# Substitutions in a minibinder against a cyclic nucleotide-binding domain protein

The target is a cyclic nucleotide-binding domain-containing protein from Alphaproteobacteria.

Target sequence: MLAHVVSGGKEFSVGQDLVSEGSRPIYSTLLVEGLAARYKVLENGGRQFTSLQVPGDFVDLHAFLLKTMDHGIVALSLCRVMFADHTKLRVITEKAPHLGRLLWLDTLVDAAIHREWIVAMGRRSKVSHLAHLICELFIRLQVVGHTNGTSFNLG

Starting binder: SPNYLIIYIDPKTLFVYGVKSNVMSEDEIEEMLRELNIGIKIYEKFEALRDPRVSLEEKIKILKELQ

Backbone model:
Amino acid sequence: MLAHVVSGGKEFSVGQDLVSEGSRPIYSTLLVEGLAARYKVLENGGRQFTSLQVPGDFVDLHAFLLKTMDHGIVALSLCRVMFADHTKLRVITEKAPHLGRLLWLDTLVDAAIHREWIVAMGRRSKVSHLAHLICELFIRLQVVGHTNGTSFNLG
Amino acid sequence: SPNYLIIYIDPKTLFVYGVKSNVMSEDEIEEMLRELNIGIKIYEKFEALRDPRVSLEEKIKILKELQ
Repeated sequence: MLAHVVSGGKEFSVGQDLVSEGSRPIYSTLLVEGLAARYKVLENGGRQFTSLQVPGDFVDLHAFLLKTMDHGIVALSLCRVMFADHTKLRVITEKAPHLGRLLWLDTLVDAAIHREWIVAMGRRSKVSHLAHLICELFIRLQVVGHTNGTSFNLG
Repeated sequence: SPNYLIIYIDPKTLFVYGVKSNVMSEDEIEEMLRELNIGIKIYEKFEALRDPRVSLEEKIKILKELQ
């Protein structure tokens, strides 16, 4: 559906930022392949991950409206991305209002997933944390066709 | 010898029926099994909300279940 508003292509290696905290991109980044994470930088220079990003996600869609990124996005694997120019996004969402509603729904789902992360960080054991992270990865990657079979290793 | 965590899941129902690990206690394995089955149901609901093939009526039902 949004495929004709995305263009270009770029690869990011593990540890590279797809989007930096405080940046003001004129495009939004669609993750096509790989795994990425949202993070905030702590005072000690460390990073706190706040969510995972999988293929099919616009990792910085909120910058379309808010302009400035309040967090960073880092590659956890080799990532391939495409870019959606904010002007083209504006045109297509004005021309097809149902696309605007679909993007809004996606934002609500993303917020619900963040609430699950908050619950996990606030009161769950390390085992429960790991279990929920595994479920998120397995289900989200299986929906986009990145898992095979009925088992996998985490080593 | 590497650390491992092996998860056994029914591919049709997505029910997790077993967990093996060389780095977890029996109590931790039991917790992992329980939490995996809970988490799968939660994340299946989130993905259904994003699925364009799922009807609006079904999405509303899912949202009510998530409250």

Every structure and binding outcome here is computed, not measured.

## Step 1

In the starting binder's first helix, Glu35 hydrogen-bonds to target Ser128 and His132, Ile42 touches target Glu116, and Tyr43 lies against target Ile113, Cys135, Glu136 and Ile139. What does p.Glu35Ala/p.Ile42Leu/p.Tyr43His do?

Result: The modelled interface deteriorates relative to the starting design, our reference. No reliable pose emerges. Lost hydrogen bonds and packing may both contribute.

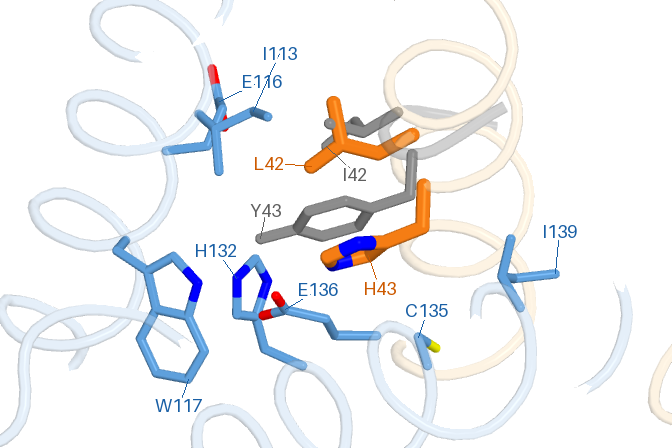
Substitutions p.Tyr43His/p.Ile42Leu near target Ile113, Glu116 and Cys135, with old side chains gray, new ones orange and target residues blue. The close-ups each come from a single predicted structure, whose polar contacts are dashed; some don't hold up in repeat predictions, and the text doesn't count them.

## Step 2

Does binder Tyr43, beside target Glu136 and Ile139, need the hydroxyl that p.Tyr43Phe removes?

Result: Removing it is predicted to impair binding. Phe43 keeps the same partners and adds target His132, while binder Leu14 loses target Phe138. A large ring with a polar tip may suit this partly polar site.

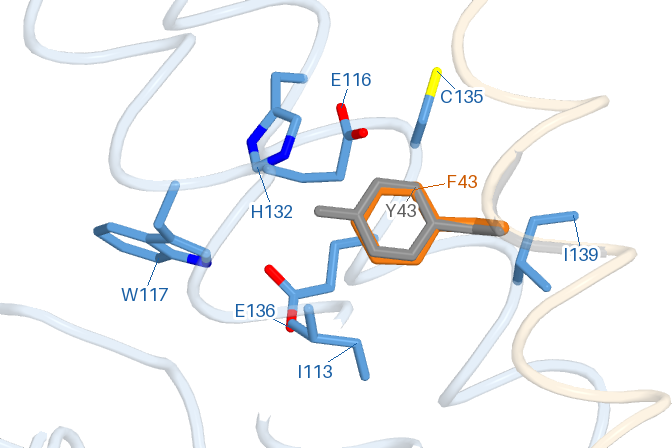
Substitution p.Tyr43Phe among target Ile113, His132, Glu136 and Ile139.

## Step 3

Binder Glu31, in the first helix, hydrogen-bonds to target Ser125 and touches Val127. What if it shrinks together with the ring facing target Ile139, in p.Glu31Ser/p.Tyr43His?

Result: The pair is predicted to impair binding, and the binder's placement becomes uncertain. Shorter side chains may miss their partners, but neither effect is isolated.

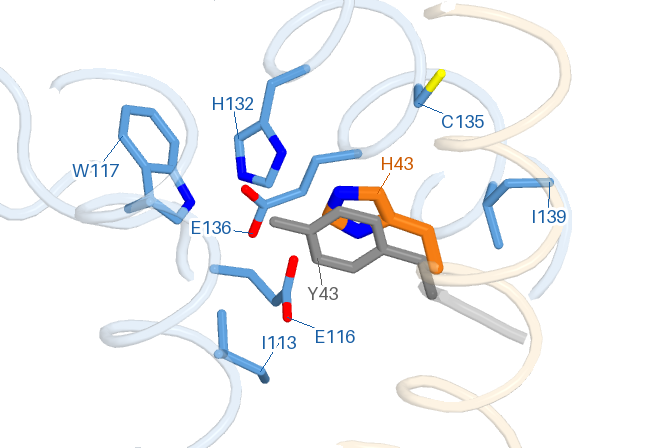
Substitution p.Tyr43His near target Ile113, Cys135 and Ile139.

## Step 4

First-helix Glu28 and Glu31 both touch target Val127. Would that valine prefer the nonpolar neighbours supplied by p.Glu28Ile/p.Glu31Ala?

Result: The modelled interface deteriorates, with no dependable pose. Alanine cannot keep the side-chain hydrogen bond to target Ser125, one possible cost.

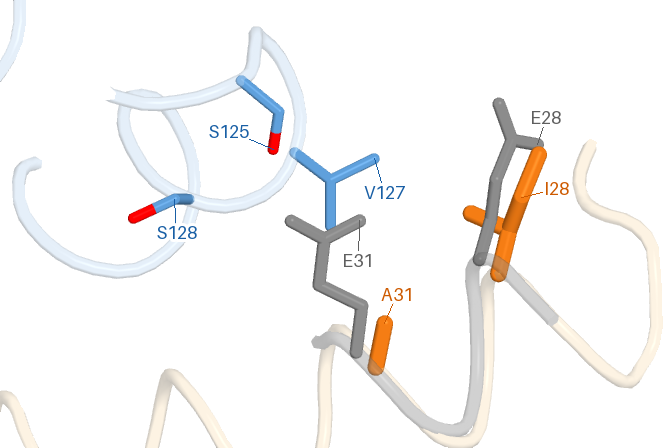
Substitutions p.Glu28Ile/p.Glu31Ala beside target Ser125, Val127 and Ser128.

## Step 5

Binder Val54 sits in a loop without steady target contact. Can the extra carbon of p.Val54Leu matter?

Result: The substitution is predicted to improve binding and enters the reference. Leu54 also lacks a steady partner, but binder Leu56 now meets target Arg101, suggesting an indirect effect.

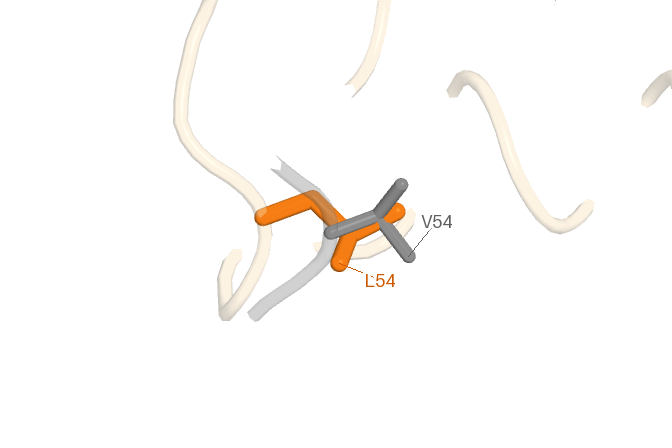
Substitution p.Val54Leu, with the old binder laid onto the new pose.

## Step 6

Leu66 ends the binder's second helix and Gln67 follows it, neither in steady contact with the target. What comes of p.Leu66Met/p.Gln67Asn?

Result: The modelled interface improves, and both substitutions join the reference. Neither gains a steady partner, and binder Pro11 loses target Thr150, so the contacts leave the gain unexplained.

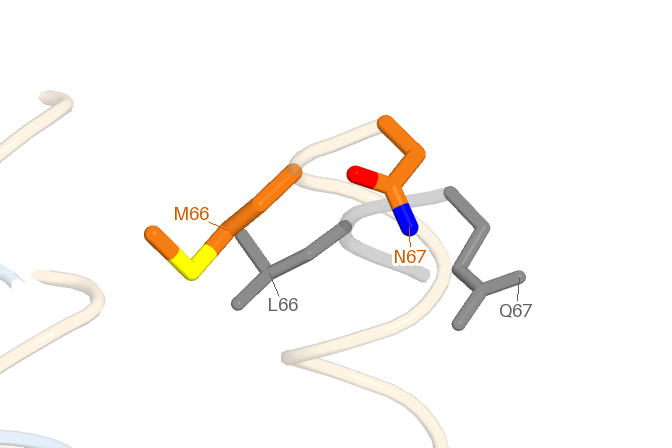
Substitutions p.Leu66Met/p.Gln67Asn on the binder.

## Step 7

Binder Lys64, also in the second helix, has no regular partner on the target. What happens when p.Lys64Thr removes its charge?

Result: This is predicted to impair binding. Thr64 is equally unengaged, so contacts offer no explanation. Threonine's low helix preference might contribute.

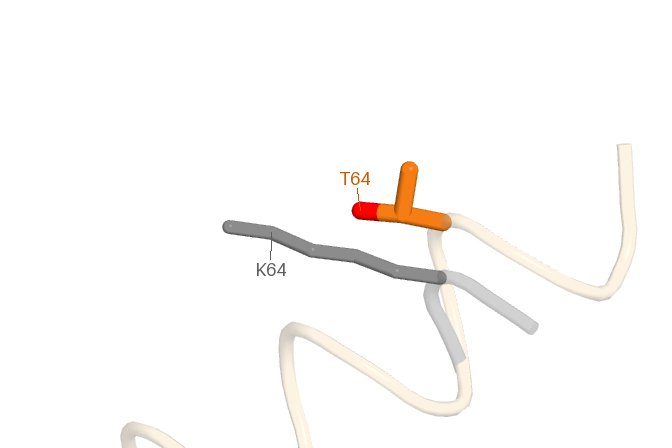
Substitution p.Lys64Thr on the binder.

## Step 8

Ile9, on the binder's first strand, rests against target Phe138, while first-helix Ile38 grazes target His132. How does p.Ile9Asn/p.Ile38Lys fare?

Result: The modelled interface deteriorates sharply. Neither new residue holds a contact, and binder Ile40 loses target Cys135, although binder Ile7 picks up target Phe138. Lost hydrophobic packing is a plausible cause.

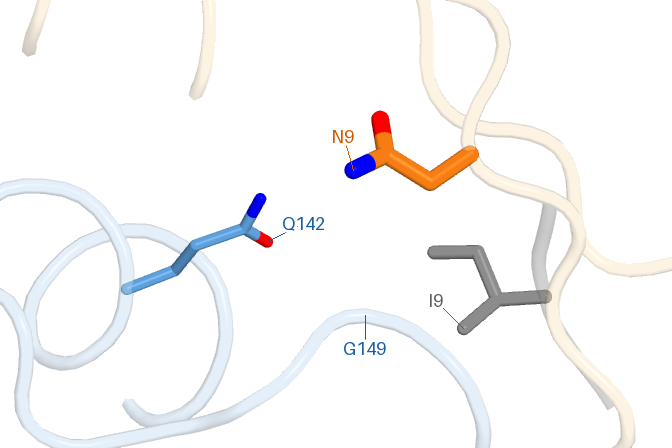
Substitution p.Ile9Asn near target Gln142 and Gly149, with the old binder laid onto the new pose.

## Step 9

Binder Lys20, on the second strand, lacks steady target contact, as does Lys64. What if both change alongside Ile9, the partner of target Phe138, in p.Ile9Asn/p.Lys20Thr/p.Lys64Thr?

Result: The combination is predicted to impair binding greatly. Asn9 only brushes target Phe138 and its surroundings. Binder Leu5 gains target Ile134, but binder Arg50 loses its salt bridge to target Asp57. Suspicion falls on the recurring asparagine.

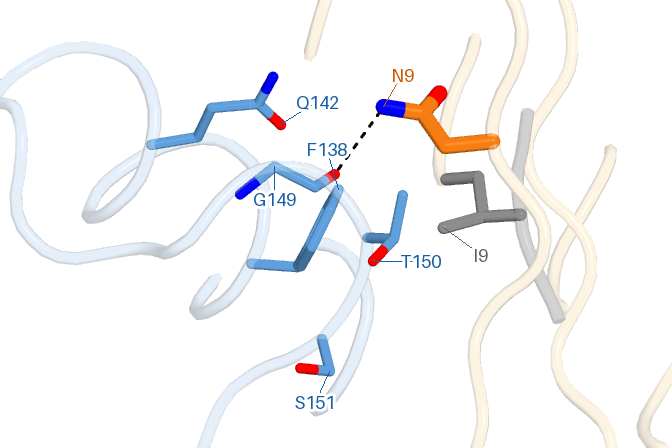
Substitution p.Ile9Asn near target Phe138, Gln142 and Thr150.

## Step 10

What does p.Ile9Asn do alone, opposite target Phe138?

Result: The modelled interface deteriorates severely, leaving no trustworthy pose. This substitution suffices for a large loss, probably because a polar amide replaces isoleucine poorly against an aromatic ring.

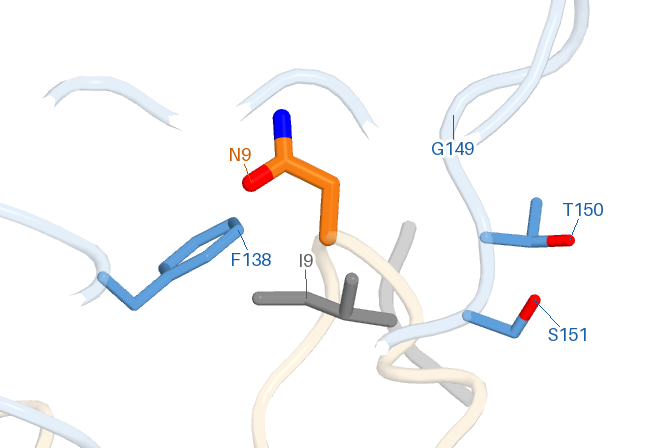
Substitution p.Ile9Asn near target Phe138 and Thr150, with the variant laid onto the earlier design's pose.

## Step 11

In the current reference, loop residue Met24 and second-helix Lys61 and Lys64 have no lasting target contacts. What follows from p.Met24Phe/p.Lys61Arg/p.Lys64Thr?

Result: Predicted binding is essentially unchanged, and the reference stays. Phe24 reaches target Val127 and Leu130, while binder Met32 loses target Ala131. Gains and costs may cancel.

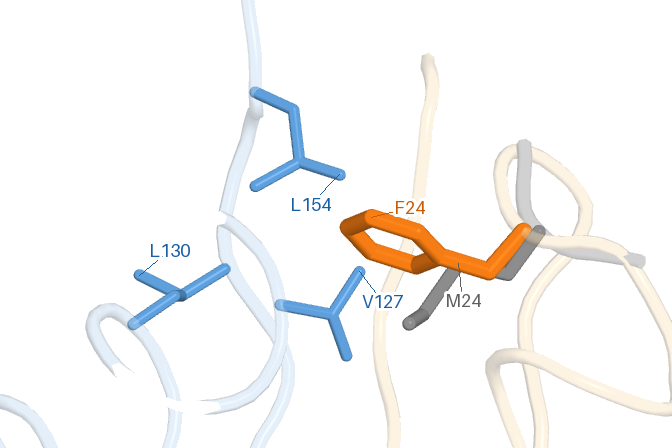
Substitution p.Met24Phe beside target Val127, Leu130 and Leu154.

## Step 12

First-strand Tyr8 has no steady target partner, and first-helix Gly39 lightly touches target His132 and Cys135. How does the complex respond to p.Tyr8Ser/p.Gly39Arg?

Result: These substitutions are predicted to impair binding strongly, and no convincing pose remains. Arginine may crowd the target where glycine fits, though losing tyrosine could also matter.

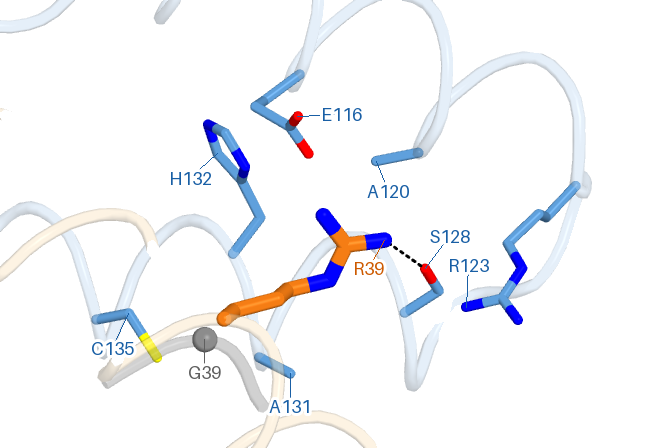
Substitution p.Gly39Arg near target Ala131, His132 and Cys135.

## Step 13

First-helix Met32 nestles against target Val127, Leu130 and Ala131, whereas binder Tyr4, in a loop, holds no contact. What should we expect from p.Tyr4Arg/p.Met32Glu?

Result: The modelled interface deteriorates greatly, without a settled pose. Placing a charge against that nonpolar patch is a likely cause, though it is not tested alone.

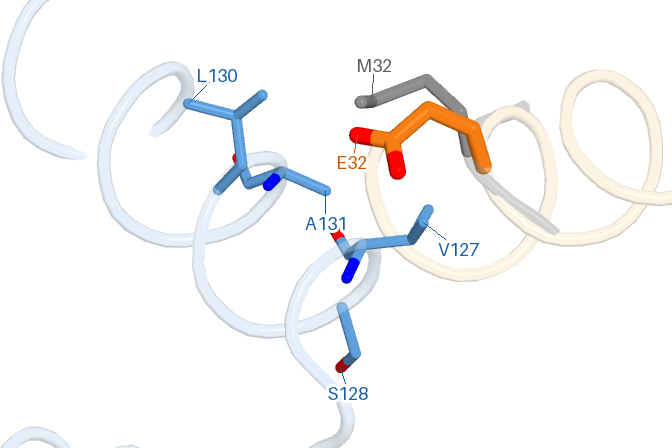
Substitution p.Met32Glu near target Val127, Leu130 and Ala131, with the variant laid onto the earlier design's pose.

## Step 14

First-helix Ile40 contacts target Cys135 and Ile139. Binder Tyr8 and loop residue Pro11 currently have no steady partners. What does p.Tyr8Lys/p.Pro11Lys/p.Ile40Val bring?

Result: The trio is predicted to impair binding severely, and the binder cannot be placed reliably. Valine may pack less fully, or the lysines may disturb the strand and loop.

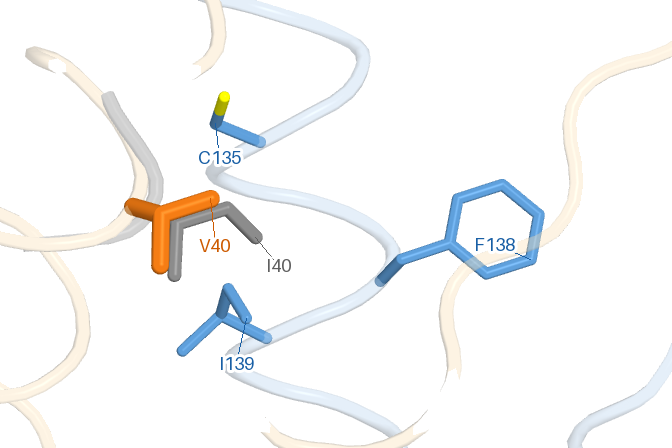
Substitution p.Ile40Val beside target Cys135, Phe138 and Ile139.

## Step 15

Binder loop residue Arg50 forms salt bridges with target Asp57 and Asp106, hydrogen-bonds to the latter's backbone and touches Val109, but lies near positively charged target Arg140. First-strand Leu5 skims target Leu130, Ile134, Phe152 and Leu154. How does p.Leu5Ile/p.Arg50Gln balance out?

Result: The modelled interface deteriorates. Ile5 stays peripheral and Gln50 keeps only target Val109, while binder Glu47 gains a hydrogen bond to target Gln142. The lost salt bridges probably outweigh any relief from repulsion.

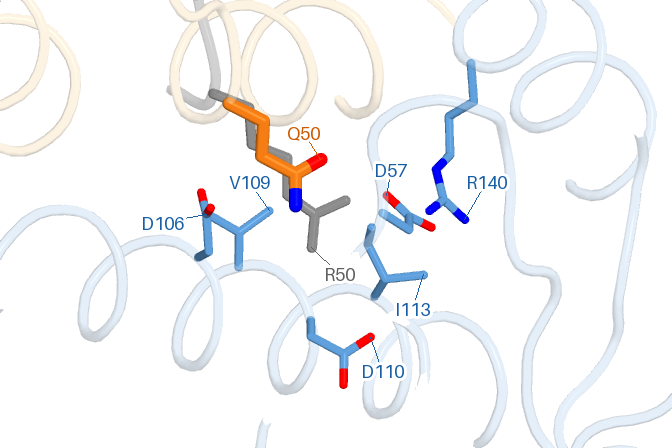
Substitution p.Arg50Gln among target Asp57, Asp106, Val109 and Arg140.

## Step 16

Binder Phe46 covers target Val109, Ala112, Ile113 and Glu116, sharing Ile113 with binder Tyr43 one helical turn away. What if p.Tyr43Gln/p.Phe46Leu replaces both rings?

Result: This is predicted to impair binding greatly. Gln43 loses target Ile113, and Leu46 retains only target Ala112 and Ile113. Binder Glu35 loses its bonds to target Arg124 and His132, although binder Pro11 regains target Thr150. The rings probably fill this surface better.

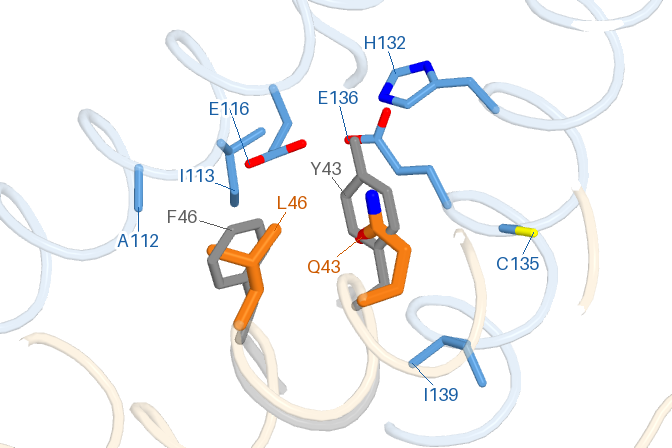
Substitutions p.Tyr43Gln/p.Phe46Leu near target Ala112, Ile113, Glu116 and Ile139.

## Step 17

First-helix Ile38 and Glu44 graze target His132 and Ile139 respectively, and binder Lys64 has no steady partner. Where does p.Ile38Lys/p.Glu44Gln/p.Lys64Thr lead?

Result: The modelled interface improves, and all three enter the reference. Lys38 holds no contact, while Gln44 and Thr64 merely brush target Ile139 and Met82. The pose shifts, bringing binder Pro11, Asp51 and Leu54 against target Thr150, Leu102 and Leu99 respectively. Binder Phe46 and Leu49 leave target Val109, and binder Arg50 loses target Asp57.

Repositioning may explain the gain, but no single substitution can be credited. Since p.Lys64Thr alone is predicted to impair binding, its companions appear to offset or alter its effect.

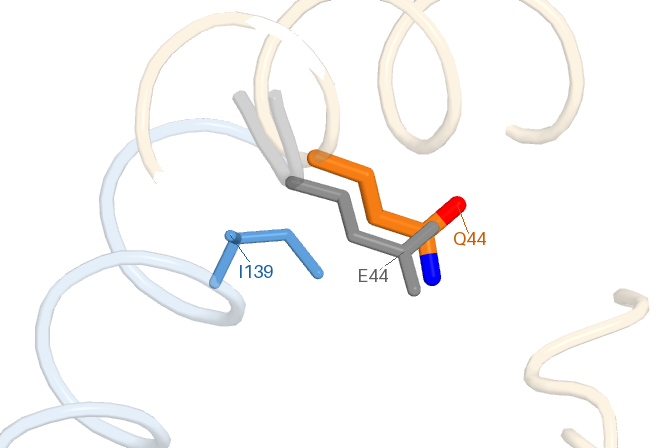
Substitution p.Glu44Gln beside target Ile139.

## The final design and what this target wants

The best design comes from step 17 and carries p.Ile38Lys/p.Glu44Gln/p.Val54Leu/p.Lys64Thr/p.Leu66Met/p.Gln67Asn. Together these are predicted to improve binding greatly over the start, with a confidently modelled interface.

Final binder: SPNYLIIYIDPKTLFVYGVKSNVMSEDEIEEMLRELNKGIKIYQKFEALRDPRLSLEEKIKILTEMN

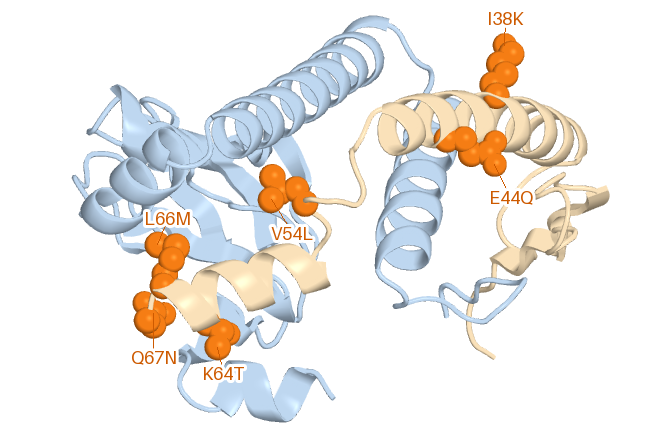
The final complex, with the target pale blue, the binder pale orange and side chains that differ from the start as orange spheres.

The predictions favor a hydrophobic core: binder Ile9 on target Phe138, binder Met32 on target Val127, Leu130 and Ala131, and binder Leu36 and Ile40 around target Cys135. They also favor large rings against target Ile113, with tyrosine preferred at binder position 43 and phenylalanine retained at 46.

Around that core, the favored designs keep long polar side chains: binder Glu31 for target Ser125, binder Glu35 for target Arg124, Ser128 and His132, and binder Arg50 for target Asp106. The final model also uses a further nonpolar surface, with binder Leu54 on target Leu99, binder Leu63 on target Phe58 and Met82, and binder Met66 on target Leu89 and Ile92.

The predictions argue against polar residues at binder positions 9 and 32, bulk at 39, smaller replacements for the rings, and shortened polar contacts, although only positions 9 and 43 among these are tested alone. They favor keeping the established contacts and varying positions that touch the target little or not at all.